The target is an HTH dtxR-type domain-containing protein from a Thermoprotei archaeon.

Target sequence: MHKIQIACPIGLIDLSLTRGLEEYLKAIHRIQRAKGEVRVKDLSEAMKVRAASASEAVRRLARLGLVEHESYGSVKLTVEGLRRARELEERFLSLKLFLERVLGVEPAKAEEESCALEHFISIEAARKLAKLVEQRAGARRP

Starting minibinder sequence: NSFFSRFKSPDDLKKFIAKLGLILKAIEGLIQGDSKPAIEYLEFVIENESGESKDKAEKMVEFFRENQ

Here is the predicted structure of the unmutated complex.
């Protein structure tokens, strides 16, 4: 695979939280909002992995202070976990709208590409993209 | 990695990865006020896609070139 040169100085990902762990954090946030309770089984099904893999990811997120173990094996986000999950959601939404409105990407493709890209841009870059989307909306493009 | 199982061939995966790289360069360029990398991304779409996606990318290239 050809290496992608990252020239944006604010595009680096926090070295203490890998792309894989960010996917689990995002999944925990989504399930918690929808069901109120997150079990390792819910994560293994959502991530399409073995329960052992989901359990290990939860333990790693807990060591990072991003999730807590609850009684009976359920999991919930800490305050810091929620903050990071909301930033991931903001990065995703900013990318999706930018791809759709500035680059003209079809909605389904924009969603797929934003899911892949959200791990590679900073929240600061995401907010600049949101500003570019507003500038294009004000220009009334077809 | 289950992400890669979504692609029917190695060529489809290669095109997806190339597209992501071009999008990152377009983001960096537009943040810095340079639309040339965005044009490169759109030209990739024109070459590799058809129908509405291609037509829309052609219109977007015109927009960026007129506003360079």
């Amino acid at each position: 695979m050809h290496k992608i040169q990252i020239a944006c100085p604010i595009g680096l990902i926090d070295l203490s939280l890998t792309r894989g762990l960010e996917e689990y954090l995002k999944a925990i946030h989504r399930i918690q909002r929808a069901k109120g309770e997150v079990r390792v089984k819910d994560l293994s099904e959502a991530m399409k992995v073995r329960a052992a893999s989901a359990s290990e990811a939860v333990r790693r997120l807990a060591r990072l202070g991003l999730v807590e173990h609850e009684s009976y094996g359920s999991v919930k986000l800490t305050v810091e976990g929620l903050r990071r999950a909301r930033e991931l959601e903001e990065r995703f939404l900013s990318l999706k709208l930018f791809l759709e409105r500035v680059l003209g990407v079809e909605p389904a493709k924009a969603e797929e590409e934003s899911c892949a890209l959200e791990h590679f841009i900073s929240i600061e870059a995401a907010r600049k993209l949101a500003k570019l989307v507003e500038q294009r909306a004000g220009a009334r493009r077809p | 990695n289950s992400f890669f199982s979504r692609f029917k061939s190695p060529d489809d995966l290669k095109k997806f990865i190339a597209k992501l790289g071009l999008i990152l360069k377009a983001i960096e360029g537009l943040i810095q006020g340079d639309s040339k990398p965005a044009i490169e991304y759109l030209e990739f779409v024109i070459e590799n896609e058809s129908g509405e996606s291609k037509d829309k990318a052609e219109k977007m290239v015109e927009f960026f070139r007129e506003n360079q």

All structures here are computed, so every effect on binding is a prediction rather than a measurement.

If R6M, F63L and F64Y went into the starting binder, would the modelled complex be more or less stable?

Result: Less stable, so the starting design remains the incumbent, the best so far. In that design, binder R6 forms a salt bridge with target E112, while F63 and F64 on the binder's helix 3 rest against target R136 and L103, respectively. The variant cannot be placed reliably on the target. Losing the charge pair or altering the aromatic rings could each be responsible.

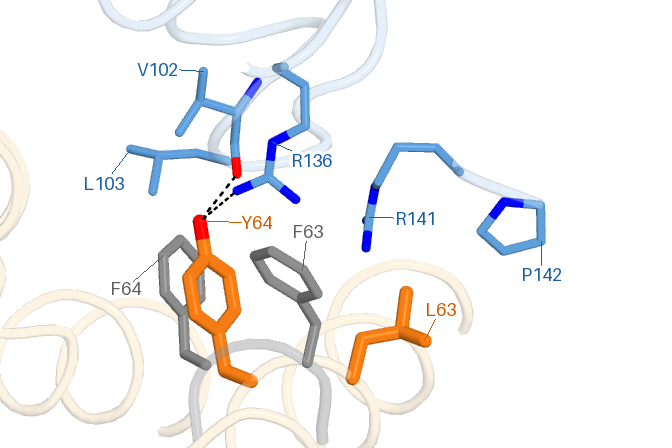
Binder F63L and F64Y near target V102, L103 and R136, with old side chains gray, new ones orange and target residues blue. These views use one predicted model apiece and draw its polar contacts as dashes; the text counts only contacts that most of the models share.

Is the variant with I17G and K19L predicted to be worse at binding than the incumbent?

Result: Yes, it is worse. Binder K19 forms a salt bridge with target E113, which the uncharged leucine only grazes. G17 loses the isoleucine's faint contact with target I4, the binder shifts, and its I23 also parts from E113. The lost salt bridge is a plausible cause, though flexible glycine may also loosen helix 1.

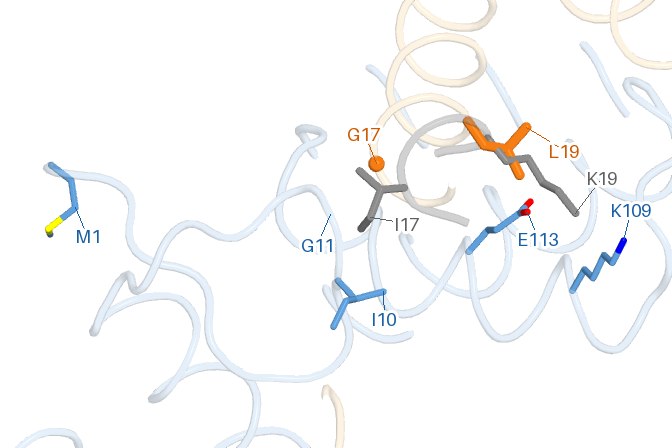
Binder K19L and I17G, shown with target I10, K109 and E113.

If the binder carried I23N, Y41H and M60W, would its predicted binding get stronger?

Result: No, it would weaken sharply. In the incumbent, I23 nestles among target L99, E113 and L117, Y41 lies against target L103, and M60 skims target V102 and L103. The variant has no trustworthy bound arrangement. Putting more polar side chains against the target's leucines is probably costly, but the bulky tryptophan cannot be ruled out.

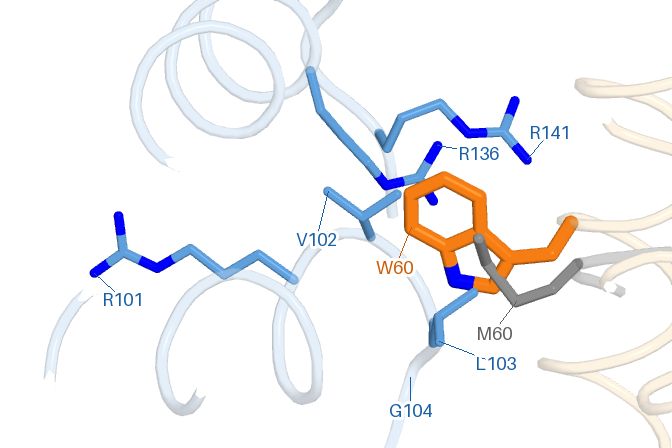
Binder M60W, overlaid on the incumbent's pose, beside target R101, V102, L103 and G104.

Suppose someone swapped in E28L, Y41R and F64Y. Would that be an upgrade for predicted binding?

Result: No, a large downgrade. Binder E28 has no consistent partner in the incumbent, whereas Y41 and F64 both lean on target L103. The variant's placement is uncertain, but a reasonable inference is that a charged arginine and an added hydroxyl make poor neighbours for that leucine.

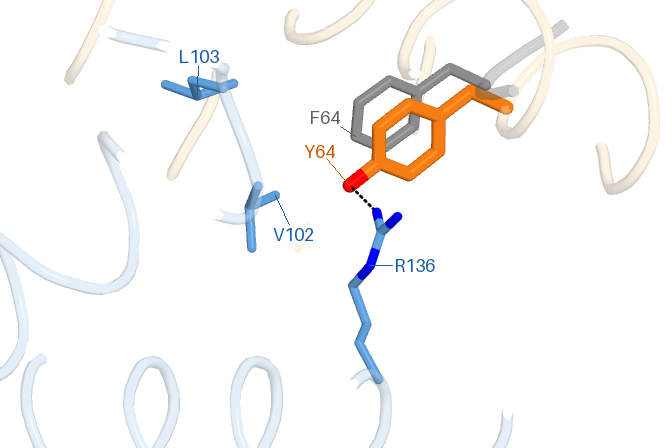
Binder F64Y with target V102, L103 and R136.

If you tried F7L and I27T in the binder, what computed outcome for binding would you anticipate?

Result: A steep decline, with no dependable model of the complex. Binder F7 only brushes target E112 in the incumbent, but I27 sits against target F98 and L129. Small, polar threonine is a poor match for those hydrophobic partners, making it the likelier culprit, although the two mutations are not tested separately.

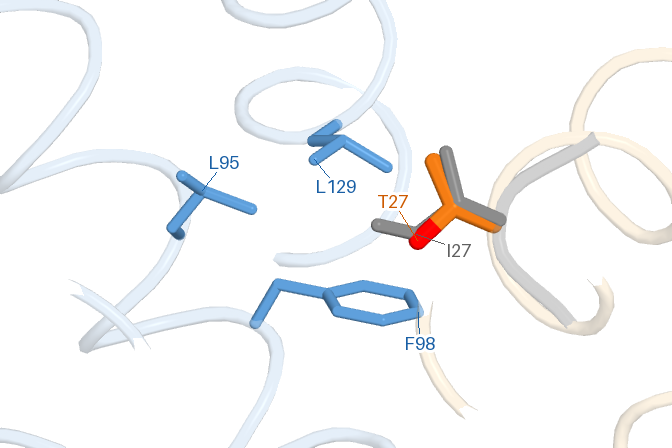
Binder I27T, overlaid on the incumbent's pose, with target L95, F98 and L129.

Is predicted binding diminished in the variant with F3I, F16Y and Q32N?

Result: No; it is enhanced, and this variant becomes the incumbent. The contacts do not explain why. Binder F16 lies against target E112, E113 and A116, whereas Y16 merely skims E112 and A116. Neither I3 nor N32 holds a lasting contact, and binder L20 and I23 lose their packing against target A116 and E113, respectively.

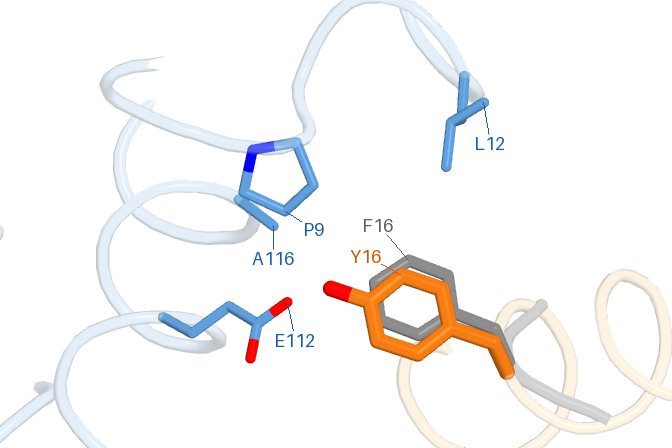
Binder F16Y near target P9, E112 and A116, with the earlier binder overlaid on the variant's pose.

If F4L, R6N and I27F went into the binder, would the modelled complex be more or less stable?

Result: Much less stable, so the incumbent stays. Binder position 4 makes no regular contact either way, while R6N trades the salt bridge to target E112 for a light touch on target P9. F27 still meets target F98 and L129 and adds I121 and A125, but binder I31 loses L129. The ring may crowd its neighbour, or the missing charge pair may outweigh the added packing.

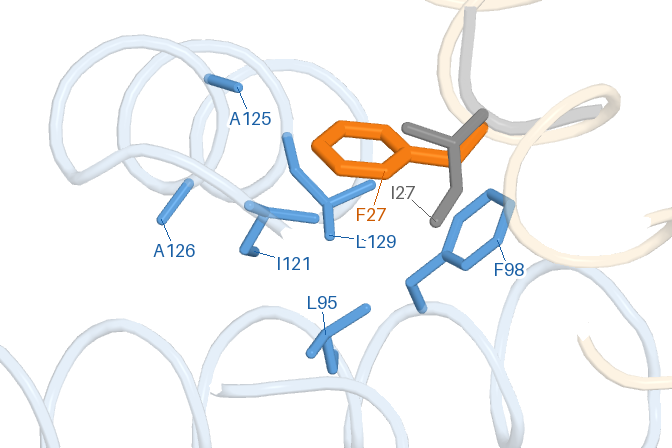
Binder I27F among target F98, I121, A125 and L129.

Is the variant with L20V, E49G and M60Q expected to bind worse than the incumbent?

Result: Yes, far worse. Binder L20 fits against target E113 and L117, which the shorter valine hardly reaches. E49G removes a salt bridge to target K109, and binder S53 loses its hydrogen bond to the same lysine. These losses apparently outweigh the gains at Q60, which leaves target P142 to rest on V102 and hydrogen-bond with R136 and the backbone of R101.

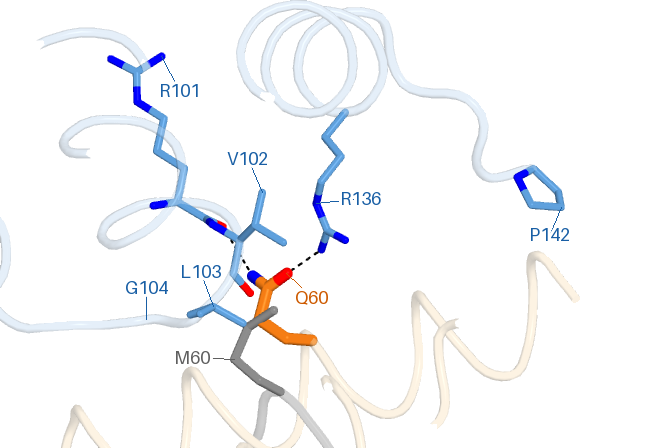
Binder M60Q with target R101, V102, R136 and P142.

If the binder carried E52K and M60K, would its predicted binding get stronger?

Result: Yes, it would get stronger, and both mutations join the incumbent. Where binder M60 meets target P142, K60 lies along target V102, L103 and G104 and hydrogen-bonds to the backbone of R101. Lysine seems suited to this helix end, offering a hydrocarbon stem for packing and an amino tip for a backbone carbonyl. Binder K52 also reaches target E106, where E52 has no steady partner, and binder K56 gains target G104, so either mutation may contribute.

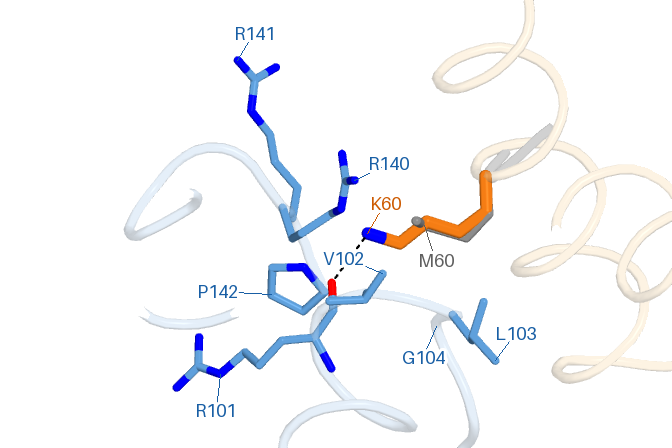
Binder M60K alongside target R101, V102, L103, G104 and P142.

Suppose someone swapped in K19R and I23V. Would modelled binding get an upgrade?

Result: No, a downgrade. Binder R19 keeps the salt bridge to target E113 but now presses against target K109, another positive residue. V23 retains the isoleucine's contacts with target L99 and L117, and binder K52 loses target E106. Charge repulsion or a looser fit from the smaller valine could explain the decline.

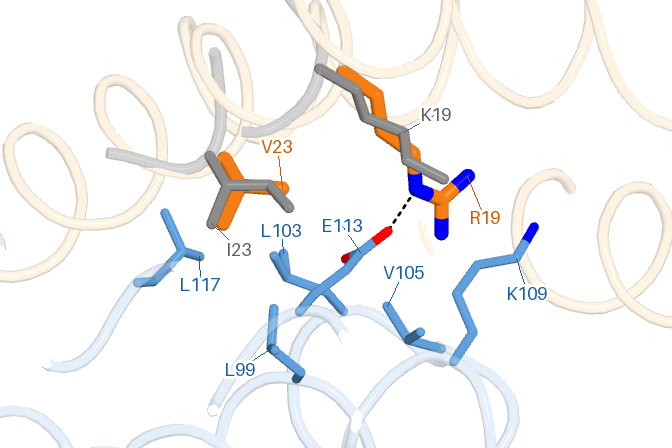
Binder I23V and K19R with target L99, K109, E113 and L117.

If you tried N1Q, E28D and F64M, what would you anticipate for predicted binding?

Result: A decline. In the current incumbent, E28 rests on target I10, a contact the shorter aspartate loses. Binder Q1, like N1, only grazes the target, while M64 sits more firmly on target V102 than F64 does. Lost reach at position 28 may matter, but these small changes offer only a weak explanation.

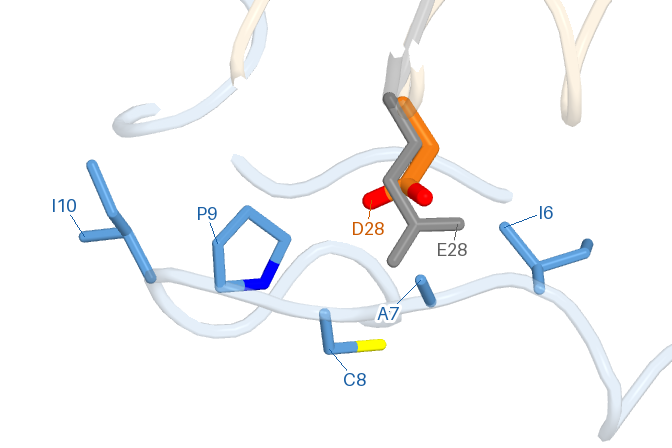
Binder E28D beside target I6, P9 and I10.

Is computed binding diminished in the variant with L24Q, K56R and F64I?

Result: Yes, greatly diminished. Binder L24 covers target L117, whereas polar Q24 finds no lasting partner. R56 keeps target E106 but lets go of G104, and I64 loses the phenylalanine's light contacts. Packing also rearranges elsewhere, with binder I31 leaving target L129 and binder I23 gaining target L103. Breaking the hydrophobic face of helix 1 is a likely contributor.

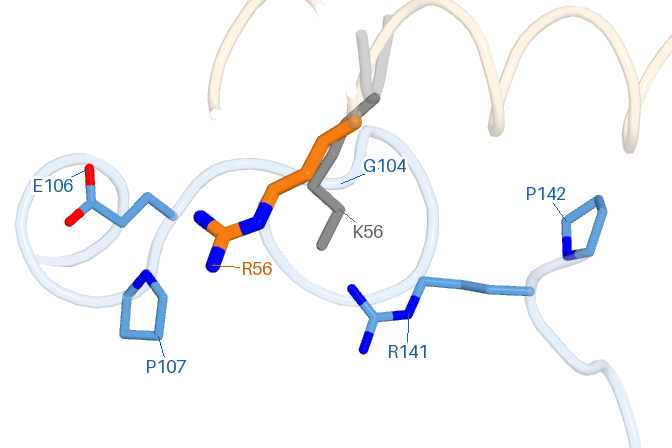
Binder K56R near target G104, E106 and P107.

If D11E, L13H and Y41F went into the binder, would the predicted complex be more or less stable?

Result: More stable, and all three are carried forward. Binder Y41 rests on target L103, while F41, lacking the hydroxyl, also meets V105. Binder K19 and I23 gain packing against target E113, and L24 against target I6. A wholly nonpolar ring plausibly suits the leucine and valine better. Binder positions 11 and 13 make no steady contact before or after, but could act indirectly through helix 1.

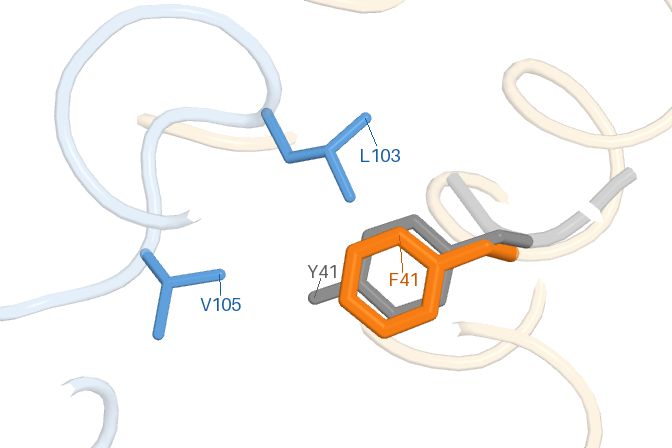
Binder Y41F with target L103 and V105.

Is the variant with R6K, F41Y and F64L predicted to bind worse than the incumbent?

Result: Yes, it is worse. Binder K6 preserves the salt bridge to target E112, but restoring Y41 loses target V105, and L64 retains only a faint contact with target R136. Binder K19 and I23 also lose their packing against target E113. The reversal supports phenylalanine at position 41 without isolating its effect.

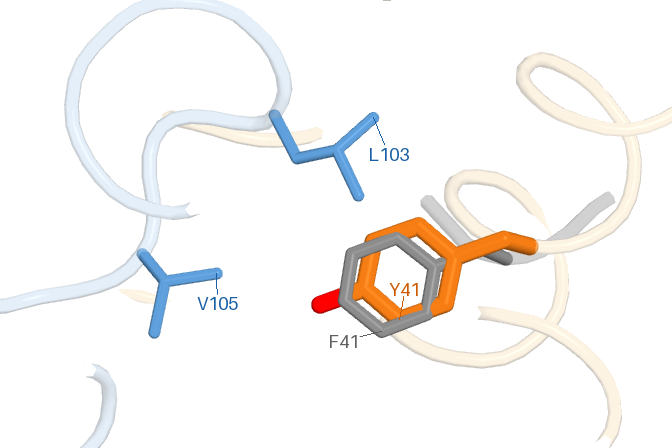
Binder F41Y next to target L103 and V105.

If the binder carried L20I, I31W and F63M, would its modelled binding get stronger?

Result: No, it would weaken instead. Binder I20 keeps target E113 and L117, W31 adds target I10 to the existing A125, K128 and L129, and M63 loses a slight contact with target R136. The binder shifts, however: its L24 leaves target I6, and its E49 loses the salt bridge to target K109 and approaches the like-charged E113. The large tryptophan may be pushing it out of register.

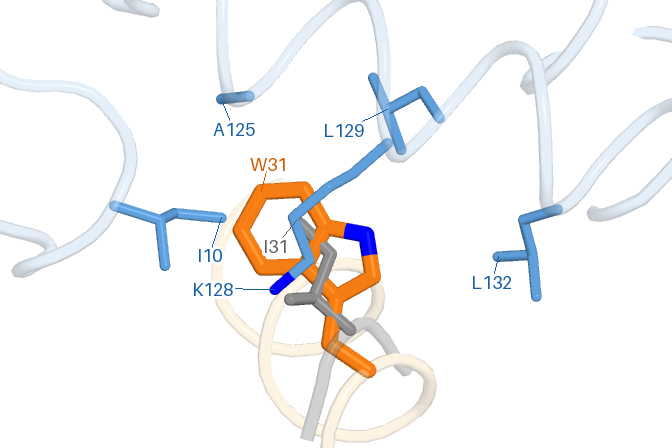
Binder I31W among target I10, A125, K128 and L129.

Suppose someone swapped in L20W and I27Y. Would that be an upgrade for expected binding?

Result: No, a severe downgrade. Binder W20 keeps target L117, hydrogen-bonds to E113 and adds A116 and F120, while Y27 adds target K128 and L132 to F98 and L129. Yet the binder moves, separating its I23 from target E113 and its L24 from target I6 and L117. The larger rings seem to gain their contacts at the expense of the helix's overall fit.

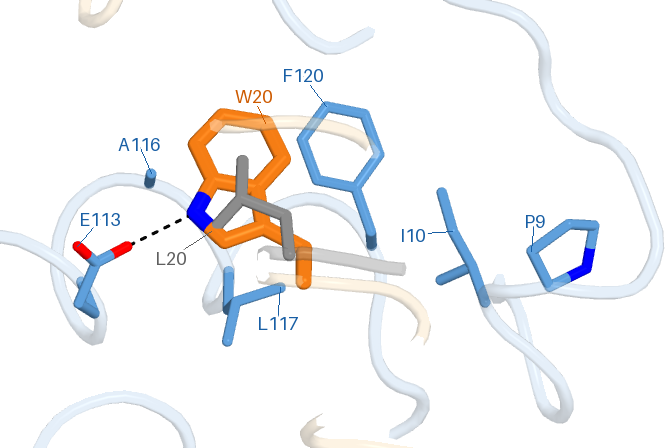
Binder L20W with target E113, A116, L117 and F120.

The best design overall carries F3I, D11E, L13H, F16Y, Q32N, Y41F, E52K and M60K. It is predicted to bind far better than the starting design, and its interface is modelled with confidence.

Final sequence: NSIFSRFKSPEDHKKYIAKLGLILKAIEGLINGDSKPAIEFLEFVIENESGKSKDKAEKKVEFFRENQ

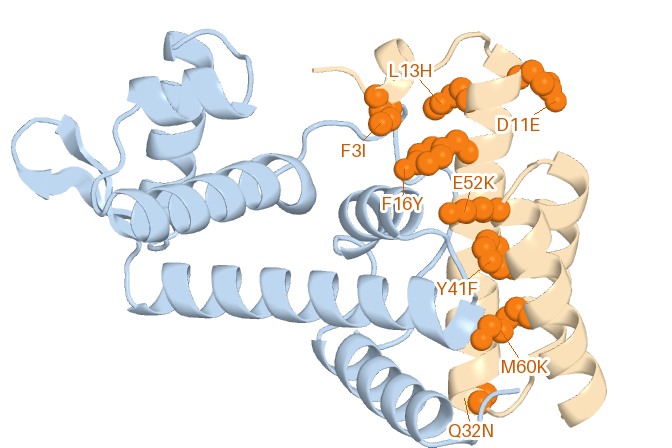
The whole final complex, with the target pale blue, the binder pale orange and side chains that differ from the start as orange spheres.

Because the mutations come in groups, the preferences at single positions are inferences. The predictions favor a stripe of medium-sized aliphatic side chains on the binder's helix 1. L20, I23 and L24 gather around target L117, I27 and L30 meet target F98, and I31 covers target A125, K128 and L129. Beside this stripe, they favor a nonpolar ring at binder position 41 against target L103 and V105, and a lysine at position 60 that runs along target V102 and L103 to the backbone of R101.

Complementary charges complete the favored interface: binder R6 pairs with target E112, binder K19 with target E113, and binder E49 with target K109, while binder K56 lies against target E106. Binder F64 is also worth keeping despite its light contacts, since every variant that replaces it fares worse.

The predictions argue against breaking those salt bridges, placing polar groups at binder position 41, or making the helix 1 stripe shorter in reach or more polar. They also disfavor large aromatics at binder positions 20, 27 and 31, where added contacts come with losses elsewhere in the interface.